# Side-chain replacements in a minibinder against a cold shock-like protein

Target, a cold shock-like protein from 16SrX: MSEKETKHCTEKIKGVCRWFNKDKGFGFLQKLDSDSQDIFFHQTDIKCEGFRSLDEGEEVEFTLVQGEKGPQAIEIVRFTKQSIK

Starting binder, 82 residues: PPAFAGLSAYNVRRFFREFLKRLREEGIRVSERRARRLLEQTMMDFYRDNGIEIEDSDVSPRFIKAMAGNLASMARIKLANQ

Co-folded model of the target and the binder:
């Protein structure tokens, strides 16, 4: 029954960048509605045009992956900051 | 130990204190000795899995909280698998 199983949850979650270091290429997000879980992300998982970076406090949406390695964020997208075009 | 290479004893203590706090918040009660081993294991796993090195210049209050919290979540998973 239990073979090698990659457990991952594909939840879309709102969060905020807690810390990011562009020179090392990683950071941590915190769920917007919770302060109990800090979620690792790699710079390459930021989906944007241009430089893959987040500022501390920047709000995002992301897919949470839960697995044997702990929580990780992928498919990270910044919230729309744009006014009406 | 290799998990703390590049970090001062002061910063290791700060990480450990926050890590213990986060374990307690998740309802995990273990001895300090076991908690120290869990921290070491999760840090080594983190480095190995992500190809990342941490040094004293990276350590800030925000970083400690975020990193220790993430490592505590990894530790919870390790304990649940035993």
């Amino acid at each position: 029954m239990s073979e090698k199983e990659t457990k991952h949850c594909t939840e879309k979650i709102k969060g905020v960048c807690r810390w990011f270091n562009k020179d090392k290429g990683f950071g941590f997000l915190q769920k917007l509605d919770s302060d109990s879980q800090d979620i690792f992300f790699h710079q390459t998982d930021i989906k944007c045009e241009g430089f893959r970076s987040l500022d501390e406090g920047e709000e995002v949406e992301f897919t949470l992956v839960q697995g044997e390695k702990g929580p990780q964020a992928i498919e990270i997208v910044r919230f729309t900051k744009q006014s009406i075009k | 130990p290799p998990a703390f290479a590049g970090l001062s004893a002061y910063n290791v203590r700060r990480f450990f204190r926050e890590f213990l706090k986060r374990l307690r918040e998740e309802g995990i009660r273990v001895s300090e000795r076991r908690a120290r081993r869990l921290l070491e294991q999760t840090m080594m796993d983190f480095y190995r899995d992500n190809g990342i090195e941490i040094e004293d210049s990276d350590v800030s209050p925000r970083f400690i909280k975020a990193m220790a919290g993430n490592l505590a979540s990894m530790a919870r998973i390790k304990l649940a698998n035993q």

The site lies on the target's β-strands, where Trp19, Phe26, Phe28 and Phe40 form an aromatic surface. Arg18 adjoins it, and the surrounding loops carry Lys24, Asp38, Glu56, Glu68 and Lys69. All structures and binding outcomes here are computed, not measured. Each design is compared with its parent sequence, the best one up to that point.

## Lysine in place of Glu53, leucine in place of Ala66

The binder's loop residue Glu53 hydrogen-bonds through its backbone to target Lys24, while Ala66, in helix 3, rests on target Phe28. Together, the replacements are predicted to decrease affinity. Lys53 keeps the backbone bond. Leu66 spreads onto target Arg18, Trp19 and Asp38, but binder Phe46 leaves Phe28 and binder Asn70 loses its hydrogen bond to the Asp38 backbone. Crowding by leucine is plausible, though neither replacement is tested alone.

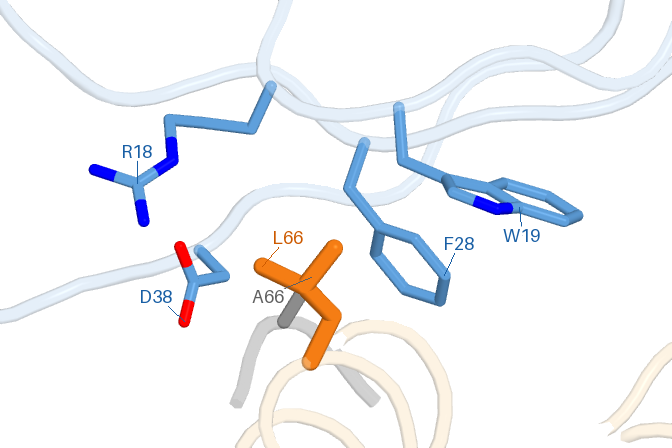
Leucine in place of Ala66 beside target Arg18, Trp19, Phe28 and Asp38, with the old side chain gray, the new one orange and target residues blue. Throughout, dashed lines are the polar contacts of just the one model drawn; the text follows the consensus of the predictions, so the two can differ.

## Valine in place of Phe46

Phe46, in binder helix 2, lies against target Phe26, Phe28 and Phe40. The valine variant shows greatly reduced predicted binding, and its position on the target becomes uncertain. Valine is probably too short to cover the aromatic surface.

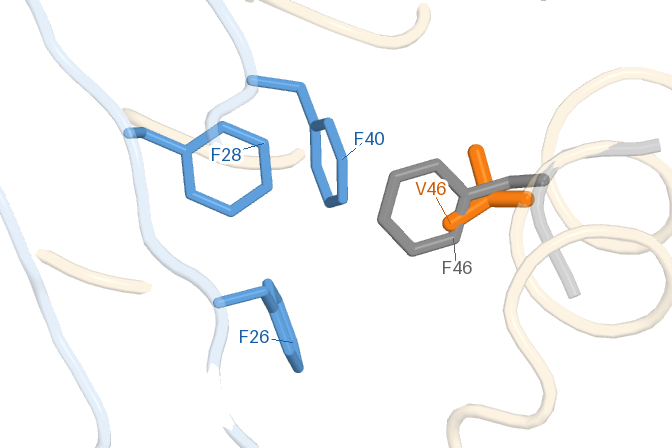
Valine in place of Phe46, with target Phe26, Phe28 and Phe40.

## Leucine in place of Ile52, glycine in place of Arg62

Binder Ile52 contacts target Phe26 and Phe40 from a loop, and Arg62 in helix 3 forms a salt bridge with target Glu56. The predicted outcome is a loss of affinity. Leu52 retains both phenylalanine contacts, whereas Gly62 gives up the bridge and only grazes target Arg18. Glycine also tends to destabilize helices, making it the likelier cause, although the effects are not separated.

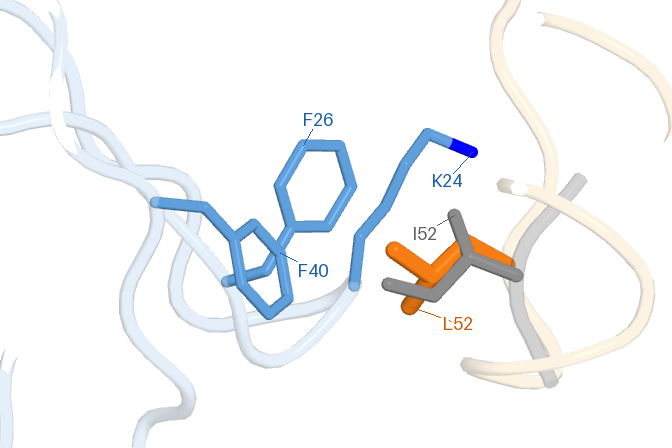
Leucine in place of Ile52, with target Lys24, Phe26 and Phe40.

## Leucine in place of Phe46, isoleucine in place of Phe63

Binder Phe46 and Phe63 share target Phe26 and Phe28, with Phe46 also reaching Phe40 and Phe63, from helix 3, reaching Trp19. The double replacement sharply decreases computed affinity and leaves no reliable binding geometry. Both new side chains are hydrophobic, which suggests that ring size and flatness matter at one or both positions.

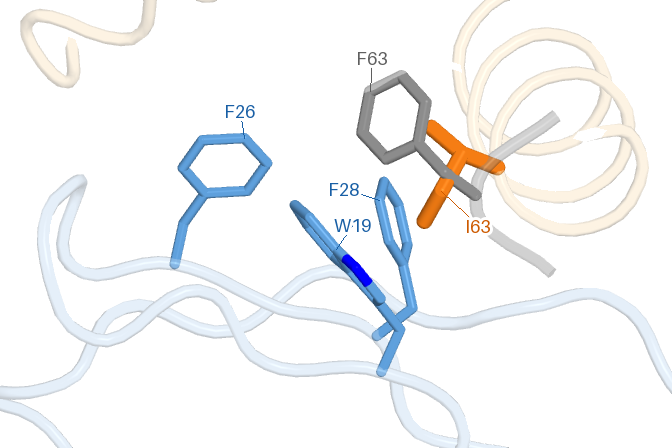
Isoleucine in place of Phe63, with target Trp19, Phe26 and Phe28.

## Tryptophan in place of Asp49

Asp49, in binder helix 2, lies against target Lys69. The tryptophan variant shows improved predicted binding. Trp49 contacts both Glu68 and Lys69, and its broad ring probably covers the aliphatic portions of these long side chains. This design becomes the parent sequence.

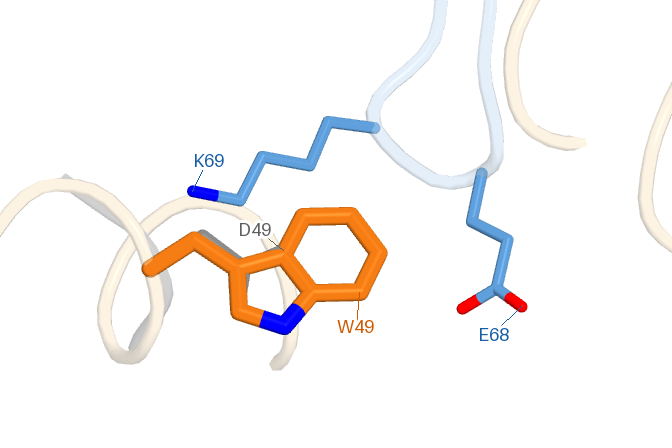
Tryptophan in place of Asp49, with target Glu68 and Lys69.

## Aspartate in place of Trp49, tyrosine in place of Asn70

Binder Trp49 covers target Glu68 and Lys69, while Asn70 in helix 3 touches target Phe28 and hydrogen-bonds to the Asp38 backbone. The prediction is essentially no change in affinity. Asp49 contacts only Lys69, and binder Phe46 leaves Phe28. Tyr70 lies against target Phe28, Phe40, Gly70 and Pro71 and hydrogen-bonds to the Lys69 backbone. Since aspartate alone is less favorable than tryptophan, the tyrosine appears to compensate. The parent sequence is retained.

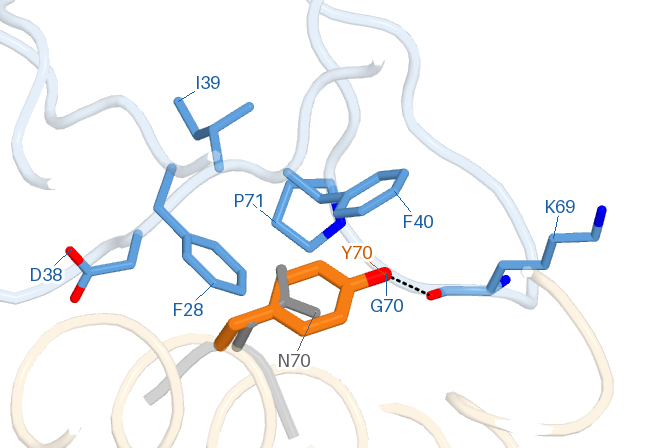
Tyrosine in place of Asn70, with target Phe28, Asp38, Phe40, Lys69, Gly70 and Pro71.

## Proline in place of Glu55

The binder's loop residue Glu55 forms a salt bridge with target Lys24. Its replacement is predicted to decrease affinity greatly. Pro55 hardly reaches Lys24, binder Asp58 stops packing against that lysine, and Trp49 loses target Glu68. Proline removes a complementary charge and restricts the backbone, either of which could unsettle the loop.

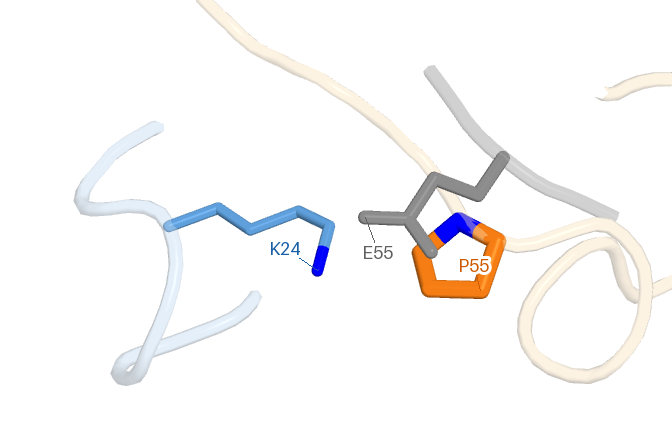
Proline in place of Glu55, with target Lys24.

## Tyrosine in place of Ile52

Binder Ile52 sits against target Phe26 and Phe40. The tyrosine variant shows about the same predicted binding. Tyr52 keeps these contacts and extends to target His42 and Lys24, hydrogen-bonding to His42 and the Lys24 backbone. Binder Ile77 also reaches target Glu68, but Trp49 loses it, and binder Ile54 and Phe63 leave Phe26. Gains and losses apparently cancel, and the parent sequence stands.

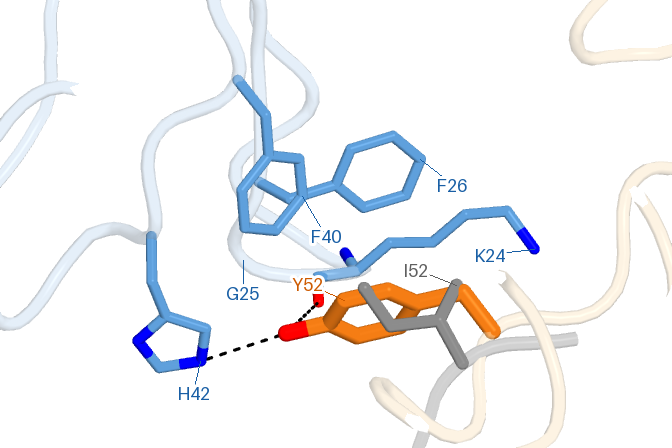
Tyrosine in place of Ile52, with target Lys24, Phe26, Phe40 and His42.

## Glutamate in place of Arg62, serine in place of Arg76

In binder helix 3, Arg62 pairs with target Glu56, while Arg76 has no persistent target contact. The computed result is little or no change in affinity. Glu62 forms a salt bridge with target Arg18 instead, Ser76 stays off the interface, and binder Met74 gains contact with target Lys69. With oppositely charged partners nearby, position 62 seems able to use either charge. Neither replacement is kept.

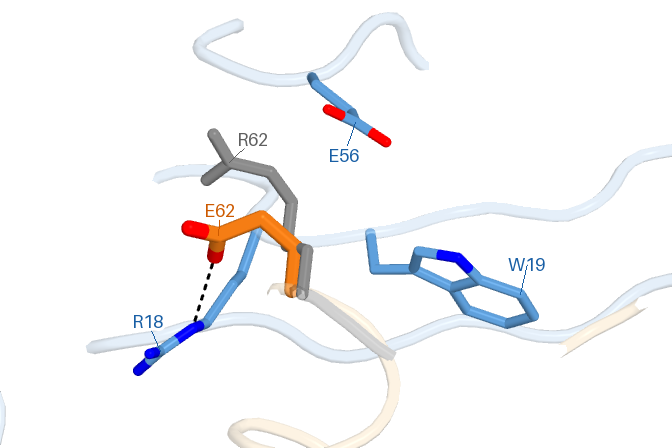
Glutamate in place of Arg62, with target Arg18, Trp19 and Glu56.

## Isoleucine in place of Ala66

Binder Ala66 contacts target Phe28. Isoleucine here decreases predicted affinity. It adds contacts with target Arg18 and Asp38, and binder Arg62 hydrogen-bonds to the Arg18 backbone, as it does alongside Leu66. However, binder Arg22 loses its salt bridge to Asp38, and Phe46 leaves Phe28. A side chain this large may wedge neighboring contacts apart.

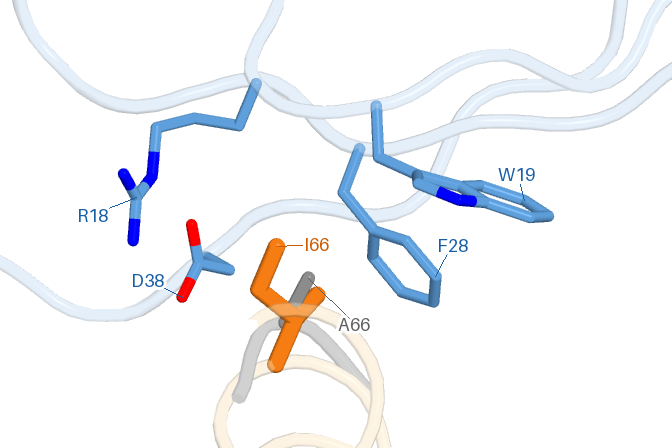
Isoleucine in place of Ala66, with target Arg18, Trp19, Phe28 and Asp38.

## Arginine in place of Asp58, lysine in place of Gly69

The binder's loop residue Asp58 packs against target Lys24 and forms a salt bridge with it, while Gly69 in helix 3 grazes target Asp38. This variant shows much weaker predicted binding and cannot be placed reliably on the target. Arg58 would likely repel Lys24, though the bulk added at binder position 69 may also contribute.

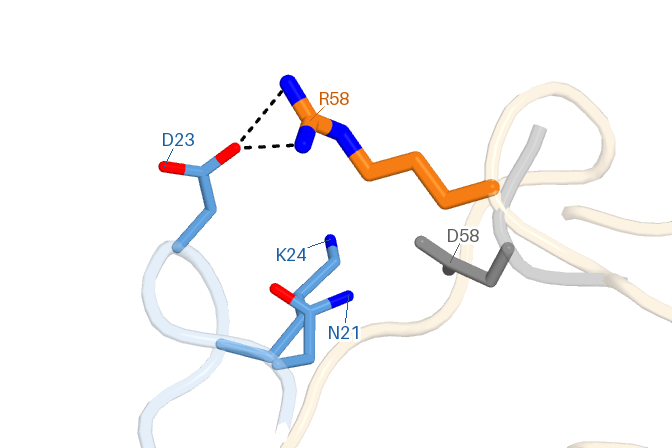
Arginine in place of Asp58, with target Asn21, Asp23 and Lys24.

## Glutamate in place of Trp49

Binder Trp49 spans target Glu68 and Lys69. The predicted outcome is a large loss of affinity. Glu49 packs against Lys69 and forms a salt bridge with it, but no longer contacts Glu68. An exposed ion pair, next to the like charge of Glu68, is probably a poor substitute for the ring's broad packing.

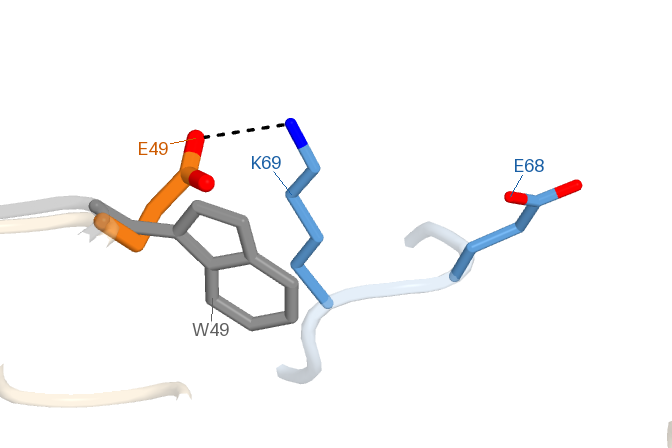
Glutamate in place of Trp49, with target Glu68 and Lys69.

## Arginine in place of Met44, valine in place of Ala66

Met44, in binder helix 2, makes no lasting target contact, and Ala66 touches target Phe28. The two replacements together increase predicted affinity. Val66 contacts target Trp19, Phe28 and Asp38 without reaching Arg18 as leucine and isoleucine do, and binder Arg22 keeps its salt bridge. Phe46 again leaves Phe28, so that loss need not be costly. Valine may suit the available space, but Arg44, although off the interface, could contribute indirectly. Both enter the new parent sequence.

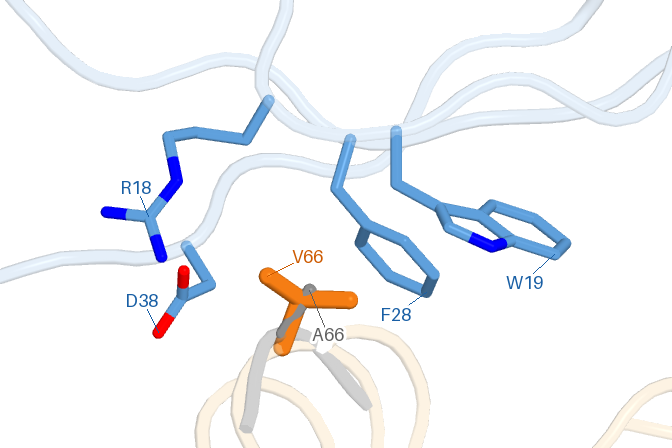
Valine in place of Ala66, with target Arg18, Trp19, Phe28 and Asp38.

## Phenylalanine in place of Trp49, aspartate in place of Met74

Binder Trp49 lies on target Glu68 and Lys69, and Met74 in helix 3 brushes target Lys69 and Gly70. The variant shows strongly reduced binding in the model. Phe49 reaches only Lys69, which Asp74 scarcely touches. The smaller ring may cover too little of the loop, or aspartate may destabilize helix 3. This design cannot distinguish the two.

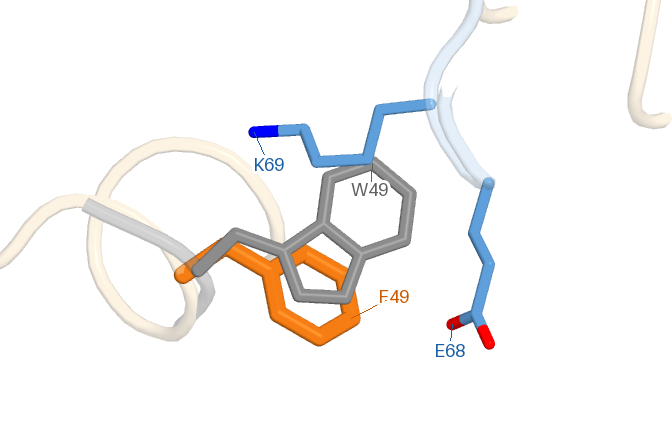
Phenylalanine in place of Trp49, with target Glu68 and Lys69.

## Leucine in place of Arg22, glutamate in place of Arg62

Arg22, in binder helix 1, forms a salt bridge with target Asp38. Binder Arg62 pairs with target Glu56 and rests on Trp19, close to the like charge of Arg18. A large loss of affinity is predicted. Leu22 makes no sustained target contact, while Glu62 again pairs with Arg18. Because Glu62 is tolerated alongside Ser76, removal of Arg22 is the likelier cause, though the parent sequences differ.

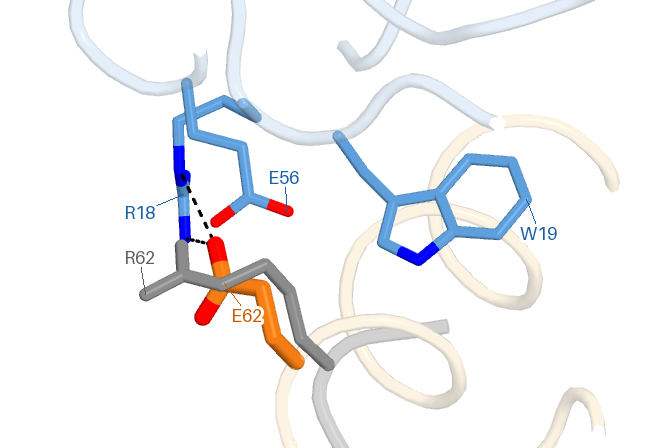
Glutamate in place of Arg62, with target Arg18, Trp19 and Glu56.

## Arginine in place of Glu55, glutamine in place of Asp58

Binder Glu55 and Asp58 both form salt bridges with target Lys24, and Asp58 also hydrogen-bonds to target Asn21. Replacing both greatly decreases expected affinity, and no well-defined complex emerges. The pair changes from negative to positive, which probably turns attraction to Lys24 into repulsion.

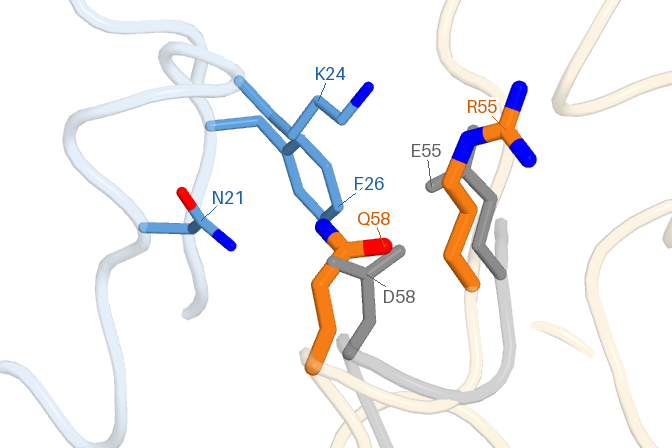
Arginine in place of Glu55 and glutamine in place of Asp58, with target Asn21, Lys24 and Phe26.

## Final design and requirements of the site

The best design carries arginine in place of Met44, tryptophan in place of Asp49 and valine in place of Ala66. It is predicted to bind far better than the starting binder, with a confidently modelled interface.

Final binder: PPAFAGLSAYNVRRFFREFLKRLREEGIRVSERRARRLLEQTMRDFYRWNGIEIEDSDVSPRFIKVMAGNLASMARIKLANQ

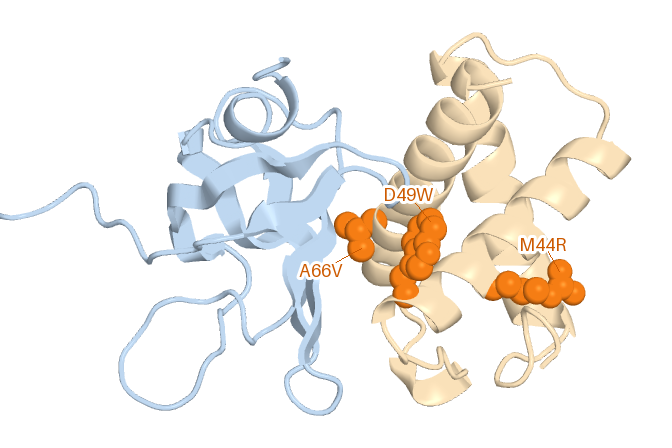
The final complex, with the target pale blue, the binder pale orange and side chains that differ from the start as orange spheres.

The predictions favor aromatic rings against the target's aromatic surface, supplied by binder Phe46 and probably Phe63, with isoleucine or tyrosine at binder position 52. Smaller aliphatic replacements for the phenylalanines fare poorly. At binder position 66, valine accompanied by Arg44 is favored, while the larger leucine and isoleucine appear only in less favorable designs.

Against the target loop bearing Glu68 and Lys69, the predictions favor tryptophan at binder position 49 over an acidic residue, with tyrosine at binder position 70 a possible alternative.

They also favor charge complementarity at the rim: acidic Glu55 and Asp58 facing target Lys24, and probably Arg22 facing target Asp38. Binder position 62 appears to accept either charge. Proline at binder position 55 and positive charge beside Lys24 are best avoided. Added contacts alone do not ensure a predicted gain, particularly when they displace existing ones.